Q: The target is a DUF3303 domain-containing protein from Rhodospirillales.

Target sequence: MAHAMFKRYKVLFTRPLPGLRPGRPERDAMVERLKRFASQNGMAGDLHAIAPNAGFGILEIQCTDKLARRLSDLSDVESVLEA

Starting minibinder: SPNLSDAEKTKLAAIGLLNLLERNFKPSVPGVEIEYQLEKDGKTWDVTVKIDGKEVVSDKLIITPVPGIDKVESESSGFLDAVEEKLREYLANQ

A: All structures and outcomes here are a model's predictions, plausible but unverified by measurement.

Q: Does binding survive changing the binder's proline 67 to threonine and glutamate 84 to glycine?

A: No, predicted binding weakens. Thr67 keeps the backbone hydrogen bond to target Arg69, but Gly84 loses the salt bridge to target Lys10 and may destabilize its helix. Either substitution could contribute, and the start remains the incumbent.

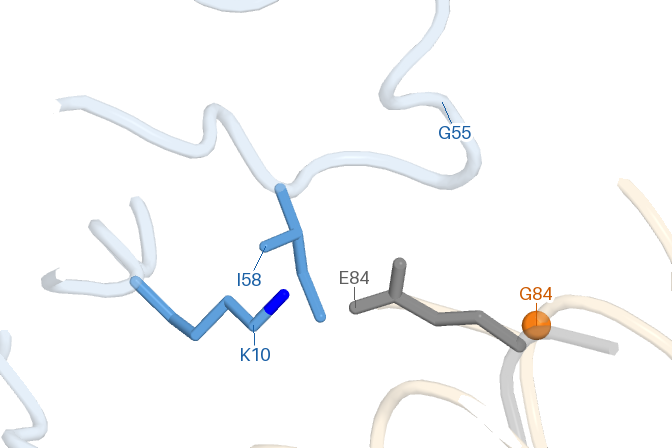
Glutamate 84 to glycine, old side chain gray and new orange, with target Lys10 and Ile58 in blue. Dashes in these pictures mark polar contacts in a single prediction; some don't hold up in repeat predictions, and the text doesn't count them.

Q: I only want improvements. Does isoleucine 69 to methionine with aspartate 70 to glutamate qualify?

A: It doesn't; predicted binding is flat. Met69 still rests against target Tyr9, Ala68 and Arg69. Glu70 loses contact with target Ser79 and Leu81 but keeps the backbone hydrogen bonds to Val80 and Glu82, which probably matter more.

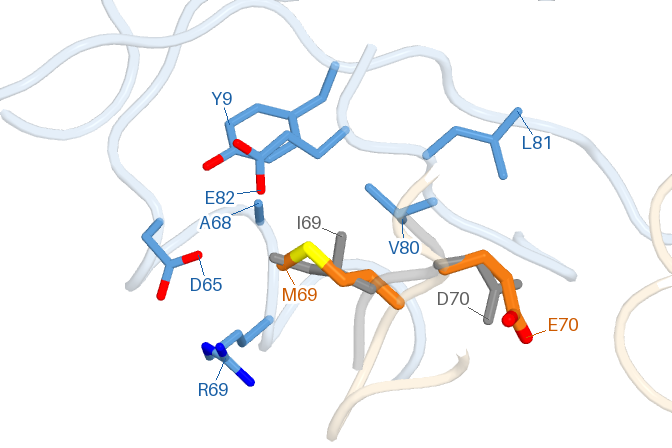
Isoleucine 69 to methionine and aspartate 70 to glutamate, near target Tyr9, Arg69 and Val80.

Q: Does leucine 80 to glutamine with glutamate 84 to arginine tighten or loosen the complex?

A: It loosens the modelled complex greatly, leaving no reliable placement. Both original residues contact target Lys10, so lost packing and charge repulsion are plausible causes.

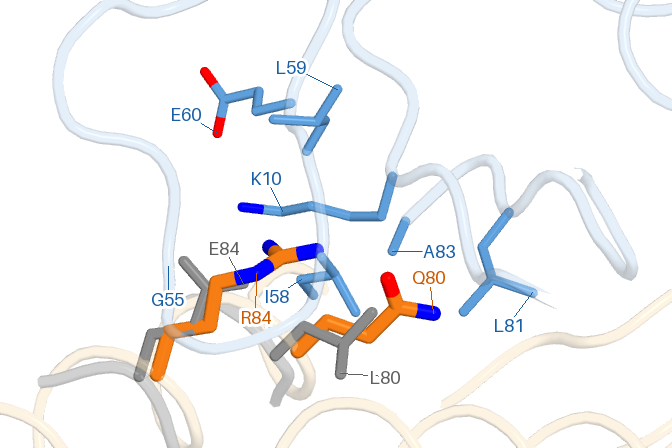
Leucine 80 to glutamine and glutamate 84 to arginine, overlaid on the incumbent's pose near target Lys10 and Glu60.

Q: Does binding survive phenylalanine 25 to leucine with serine 28 to glutamate?

A: Yes, it is predicted to stay intact. Leu25 still covers target Phe56 and Ile58. Glu28 replaces a backbone hydrogen bond to target Arg21 with a salt bridge, while binder Arg88 leaves target Phe56. Neither substitution is kept.

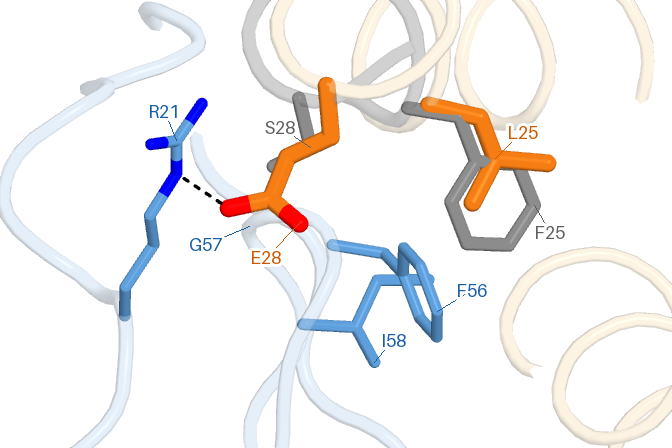
Phenylalanine 25 to leucine and serine 28 to glutamate, near target Arg21, Phe56 and Ile58.

Q: Does leucine 17 to aspartate count as an improvement?

A: It doesn't; predicted binding falls sharply, and the binder finds no dependable position. Leu17 lies against target Leu81, where burying a charge is probably costly.

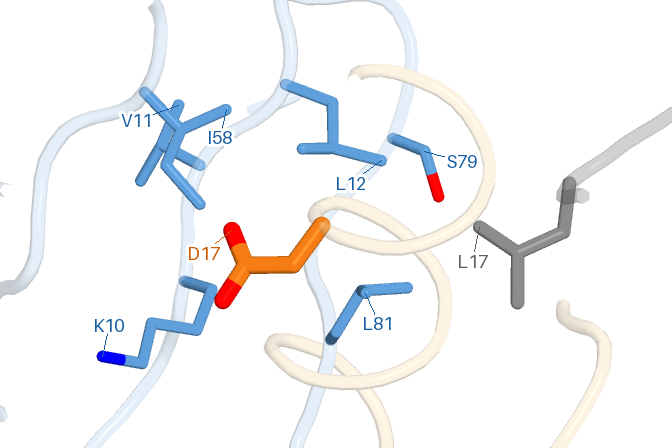
Leucine 17 to aspartate, overlaid on the incumbent's pose near target Leu12 and Leu81.

Q: Is the complex tighter or looser with leucine 21 to isoleucine and proline 27 to phenylalanine?

A: Neither, in the model. Ile21 retains target Leu12 and adds Leu81, while Phe27 meets target Pro16 and Pro18 as proline does. Both sites stay hydrophobic, which may explain the tolerance.

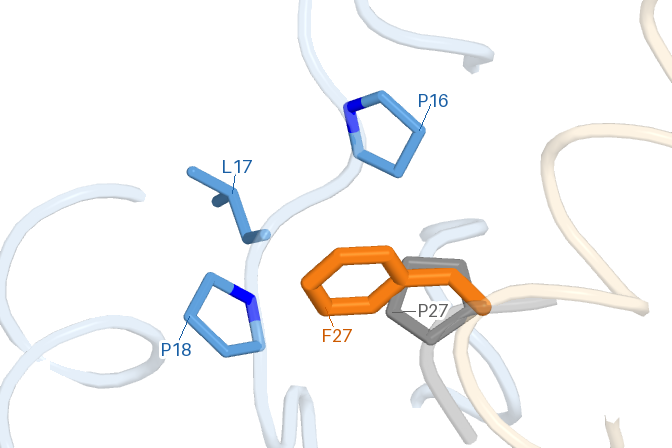
Proline 27 to phenylalanine, beside target Pro16 and Pro18.

Q: Does binding survive serine 28 to glutamate with aspartate 81 to arginine?

A: Yes, and it is predicted to improve, making this design the incumbent. Glu28 again forms a salt bridge with target Arg21. Arg81 has no stable target partner, giving up aspartate's bridges to Arg8 and Lys10 but also its closeness to the negative Glu60. Relieving that repulsion may help, though neither substitution is isolated.

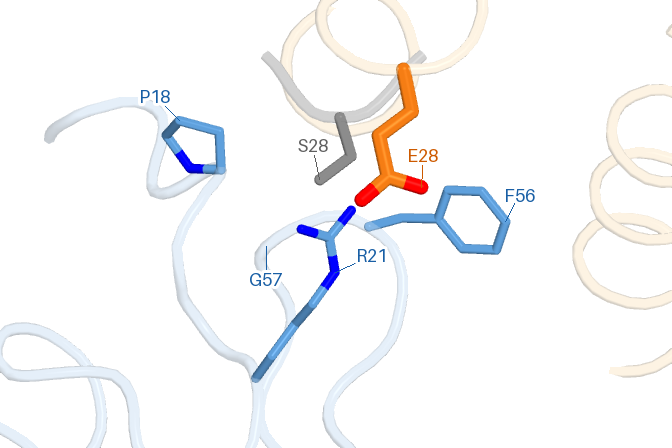
Serine 28 to glutamate, beside target Arg21 and Phe56.

Q: Does glycine 68 to alanine with leucine 87 to valine qualify as a gain?

A: It doesn't; predicted binding drops steeply, with no convincing arrangement. Gly68 only grazes the target, but its loop may need glycine's flexibility, and valine may fall short of Leu87's contact with target Phe56.

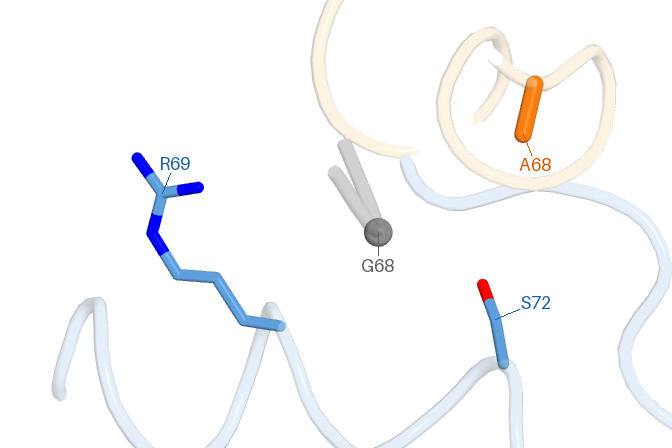
Glycine 68 to alanine, overlaid on the incumbent's pose near target Arg69 and Ser72.

Q: Does glutamate 28 to phenylalanine tighten or loosen the complex?

A: Neither; computed binding is about the same. Phe28 loses the bridge to target Arg21 but lies against Arg15 and Phe56, so packing may compensate. Glu28 stays.

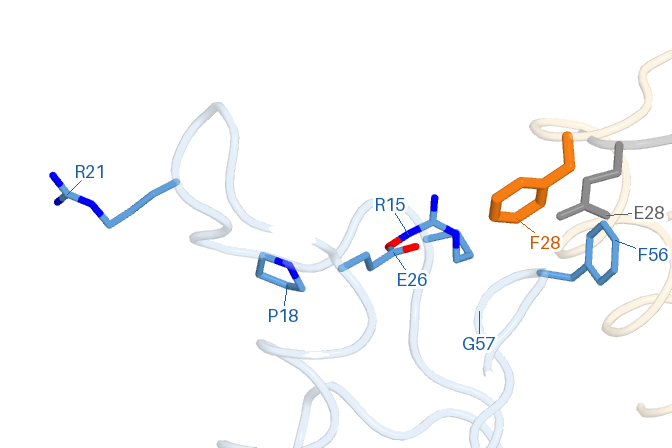
Glutamate 28 to phenylalanine, among target Arg15, Arg21 and Phe56.

Q: Does binding withstand glycine 68 to glutamate with arginine 88 to phenylalanine?

A: No, it weakens greatly in the model, which cannot place the binder reliably. Arg88 normally touches target Phe56. Both designs replacing Gly68 fare badly, suggesting that the loop needs it, but each carries another substitution.

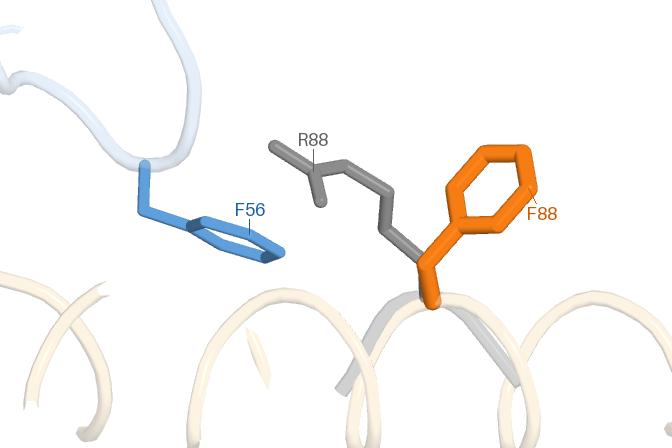
Arginine 88 to phenylalanine, overlaid on the incumbent's pose beside target Phe56.

Q: Does isoleucine 69 to glutamate earn a place?

A: It doesn't; predicted binding is far weaker. Packing against target Tyr9, Ala68 and Arg69 disappears, and binder Val72 loses its backbone hydrogen bond with target Glu82. Despite the nearby arginine, this site apparently wants a nonpolar group.

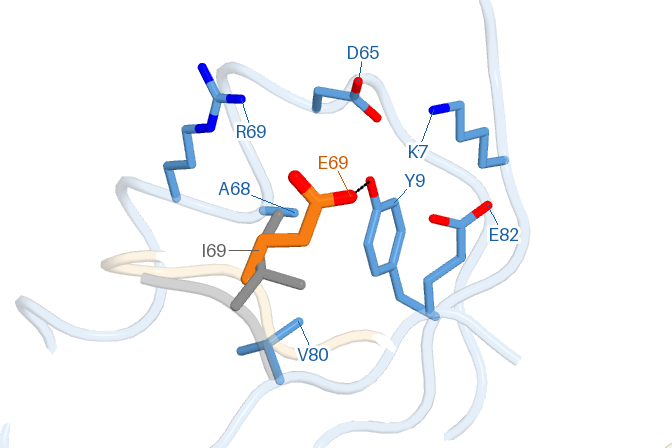
Isoleucine 69 to glutamate, near target Tyr9, Ala68 and Arg69.

Q: Is the complex tighter or looser with leucine 17 to valine and leucine 21 to glutamate?

A: Much looser in the prediction, with no trustworthy binding geometry. These leucines cover target Leu81 and Leu12, respectively. Shortening one and charging the other probably spoils that hydrophobic patch.

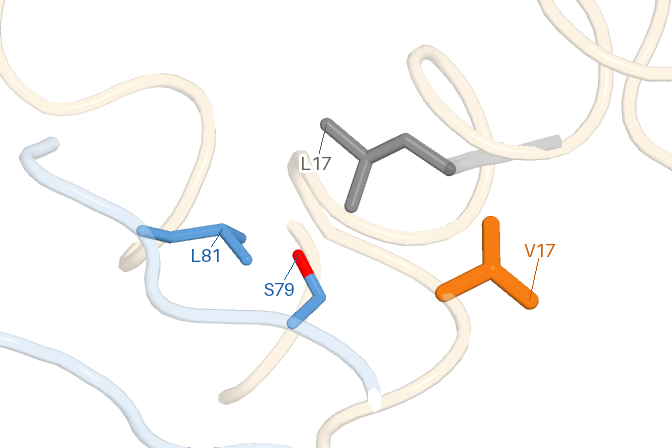
Leucine 17 to valine, overlaid on the incumbent's pose near target Ser79 and Leu81.

Q: Does binding survive leucine 21 to valine alone?

A: No, predicted binding weakens. Val21 still touches target Leu12, and binder Asn24 and Pro27 even gain contacts, so the contacts don't explain the decline. Perhaps valine fills the space less well.

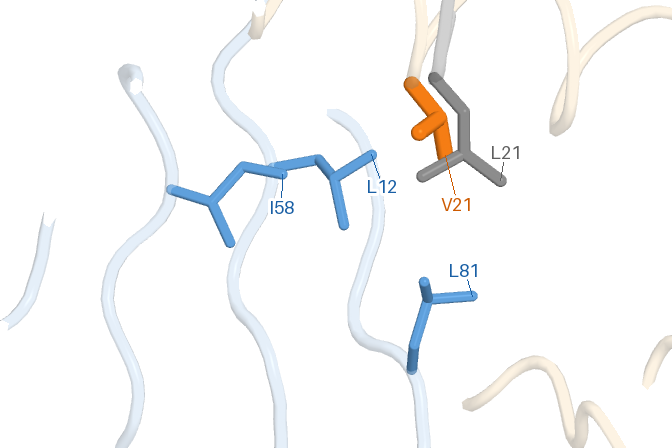
Leucine 21 to valine, near target Leu12, Ile58 and Leu81.

Q: Does asparagine 24 to tyrosine with isoleucine 69 to leucine make the cut?

A: It doesn't; predicted binding is flat, though the binder shifts. Tyr24 reaches beyond target Ile58 to Leu12, Pro16 and Gly57, and hydrogen-bonds to Phe13's backbone. Leu69 moves to target Ser72, and binder Asp70 loses hydrogen bonds to target Ser79 and Val80. Gains and losses may cancel.

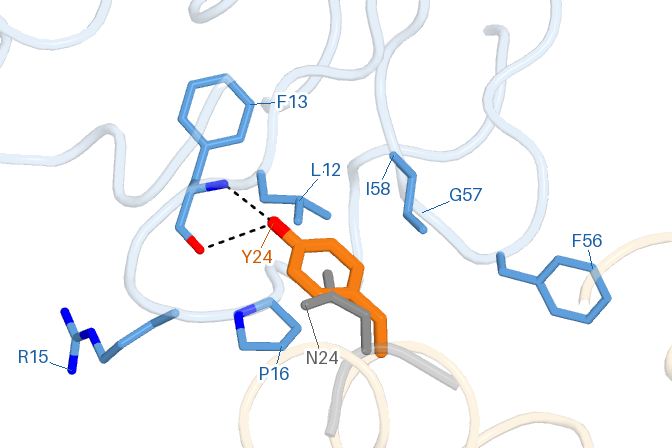
Asparagine 24 to tyrosine, among target Leu12, Phe13, Pro16 and Ile58.

Q: Does valine 66 to glutamate with aspartate 70 to leucine tighten or loosen the complex?

A: It tightens the modelled complex, and both substitutions join the incumbent. Glu66 turns a glancing contact with target Arg69 into a salt bridge. Leu70 keeps the backbone pairing and trades a hydrogen bond to target Ser79 for packing against Leu81, plausibly extending the hydrophobic patch. Either could supply the gain.

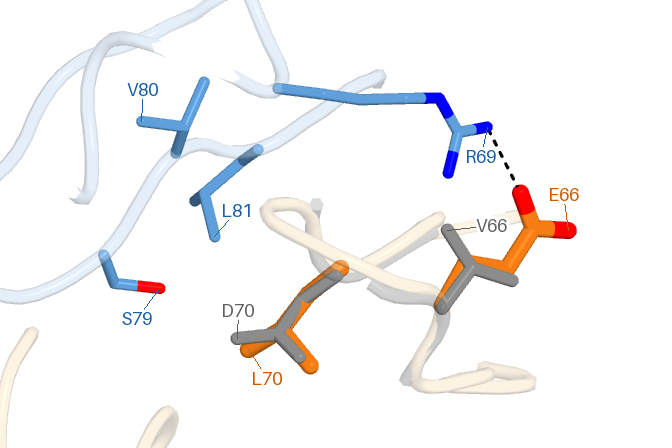
Valine 66 to glutamate and aspartate 70 to leucine, near target Arg69, Ser79 and Leu81.

Q: Does binding survive isoleucine 69 to valine?

A: Yes, and it improves in the prediction, so Val69 is kept. It adds target Tyr9 to contacts with Ala68, Arg69 and Val80, perhaps because this smaller, strand-favoring residue fits better. Binder Asn24 rearranges its hydrogen bonds, while Glu28 and Glu66 lose their bridges to target Arg21 and Arg69.

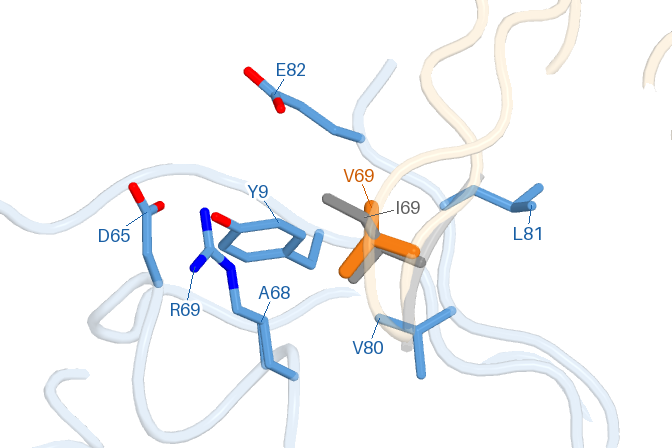
Isoleucine 69 to valine, among target Tyr9, Ala68, Arg69 and Val80.

Q: Does asparagine 24 to alanine with valine 72 to glycine qualify as an improvement?

A: It doesn't; predicted binding plunges. Ala24 loses the hydrogen bonds to target Phe13, Arg15 and Phe56. Gly72 gives up packing against target Leu81 and backbone pairing with Glu82. Two anchors go together, so their shares are unclear.

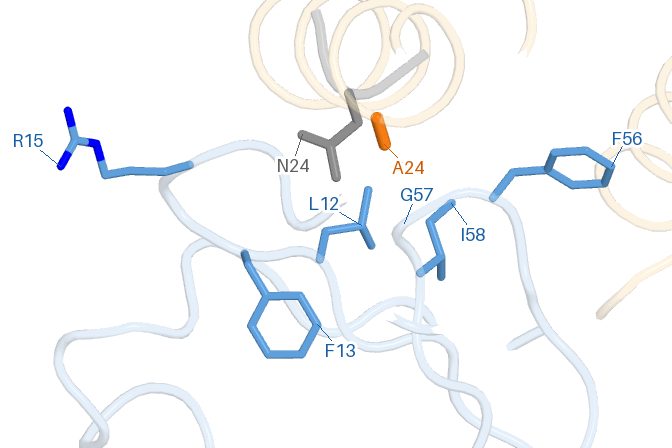
Asparagine 24 to alanine, near target Phe13, Arg15 and Phe56.

Q: Does proline 27 to alanine tighten or loosen the complex?

A: It loosens the modelled complex. Proline only brushes target Arg15, and alanine target Pro16, so direct contacts explain little. Binder Asn24 loses its hydrogen bond to target Arg15, hinting that proline shapes the nearby backbone.

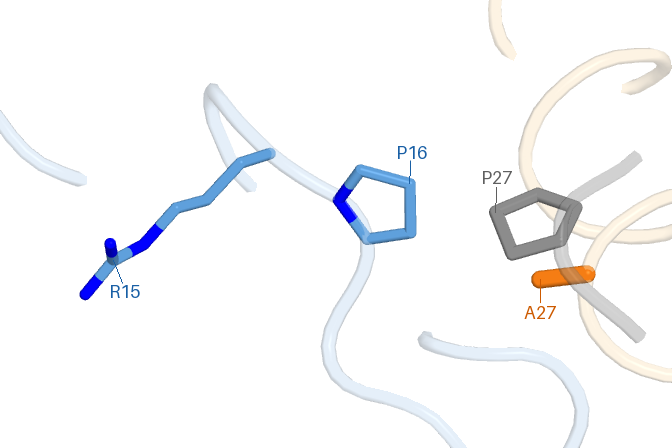
Proline 27 to alanine, beside target Arg15 and Pro16.

Q: Which design ranks best overall?

A: The one combining serine 28 to glutamate, valine 66 to glutamate, isoleucine 69 to valine, aspartate 70 to leucine and aspartate 81 to arginine. It is predicted to bind far better than the start, with a confidently modelled interface.

Its sequence: SPNLSDAEKTKLAAIGLLNLLERNFKPEVPGVEIEYQLEKDGKTWDVTVKIDGKEVVSDKLIITPEPGVLKVESESSGFLRAVEEKLREYLANQ

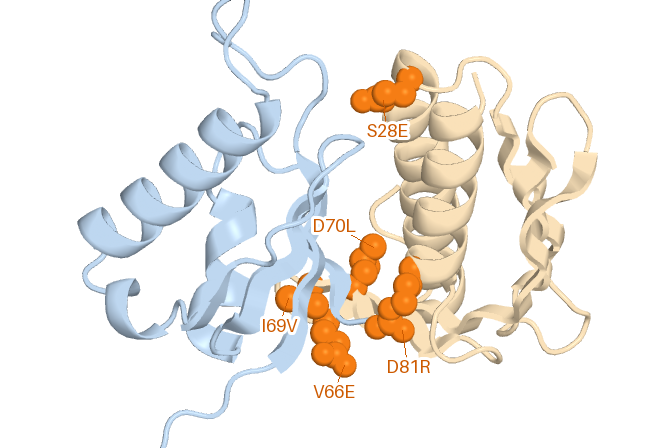
The final complex, target pale blue and binder pale orange, with side chains that differ from the start as orange spheres.

Q: What does this target want from a binder?

A: The predictions favor hydrophobic coverage: binder Leu17, Leu20, Leu21, Leu70 and Val72 over target Leu12 and Leu81, and binder Phe25, Leu87 and Leu91 around target Phe56. They also favor backbone pairing from binder positions 70 and 72 to target Val80 and Glu82, with a compact nonpolar residue at binder position 69.

Among polar contacts, the preferred design has Asn24 hydrogen-bonding to the target's backbone and Glu84 facing target Lys10, while position 28 is more tolerant. The predictions argue against acidic residues at binder positions 17 and 69, shrinking Leu21, and alanine at 27. Less certainly, because the substitutions come in pairs, they discourage replacing binder Gly68, charging position 21, removing the negative charge at 84, or trimming the side chains at 24 and 72.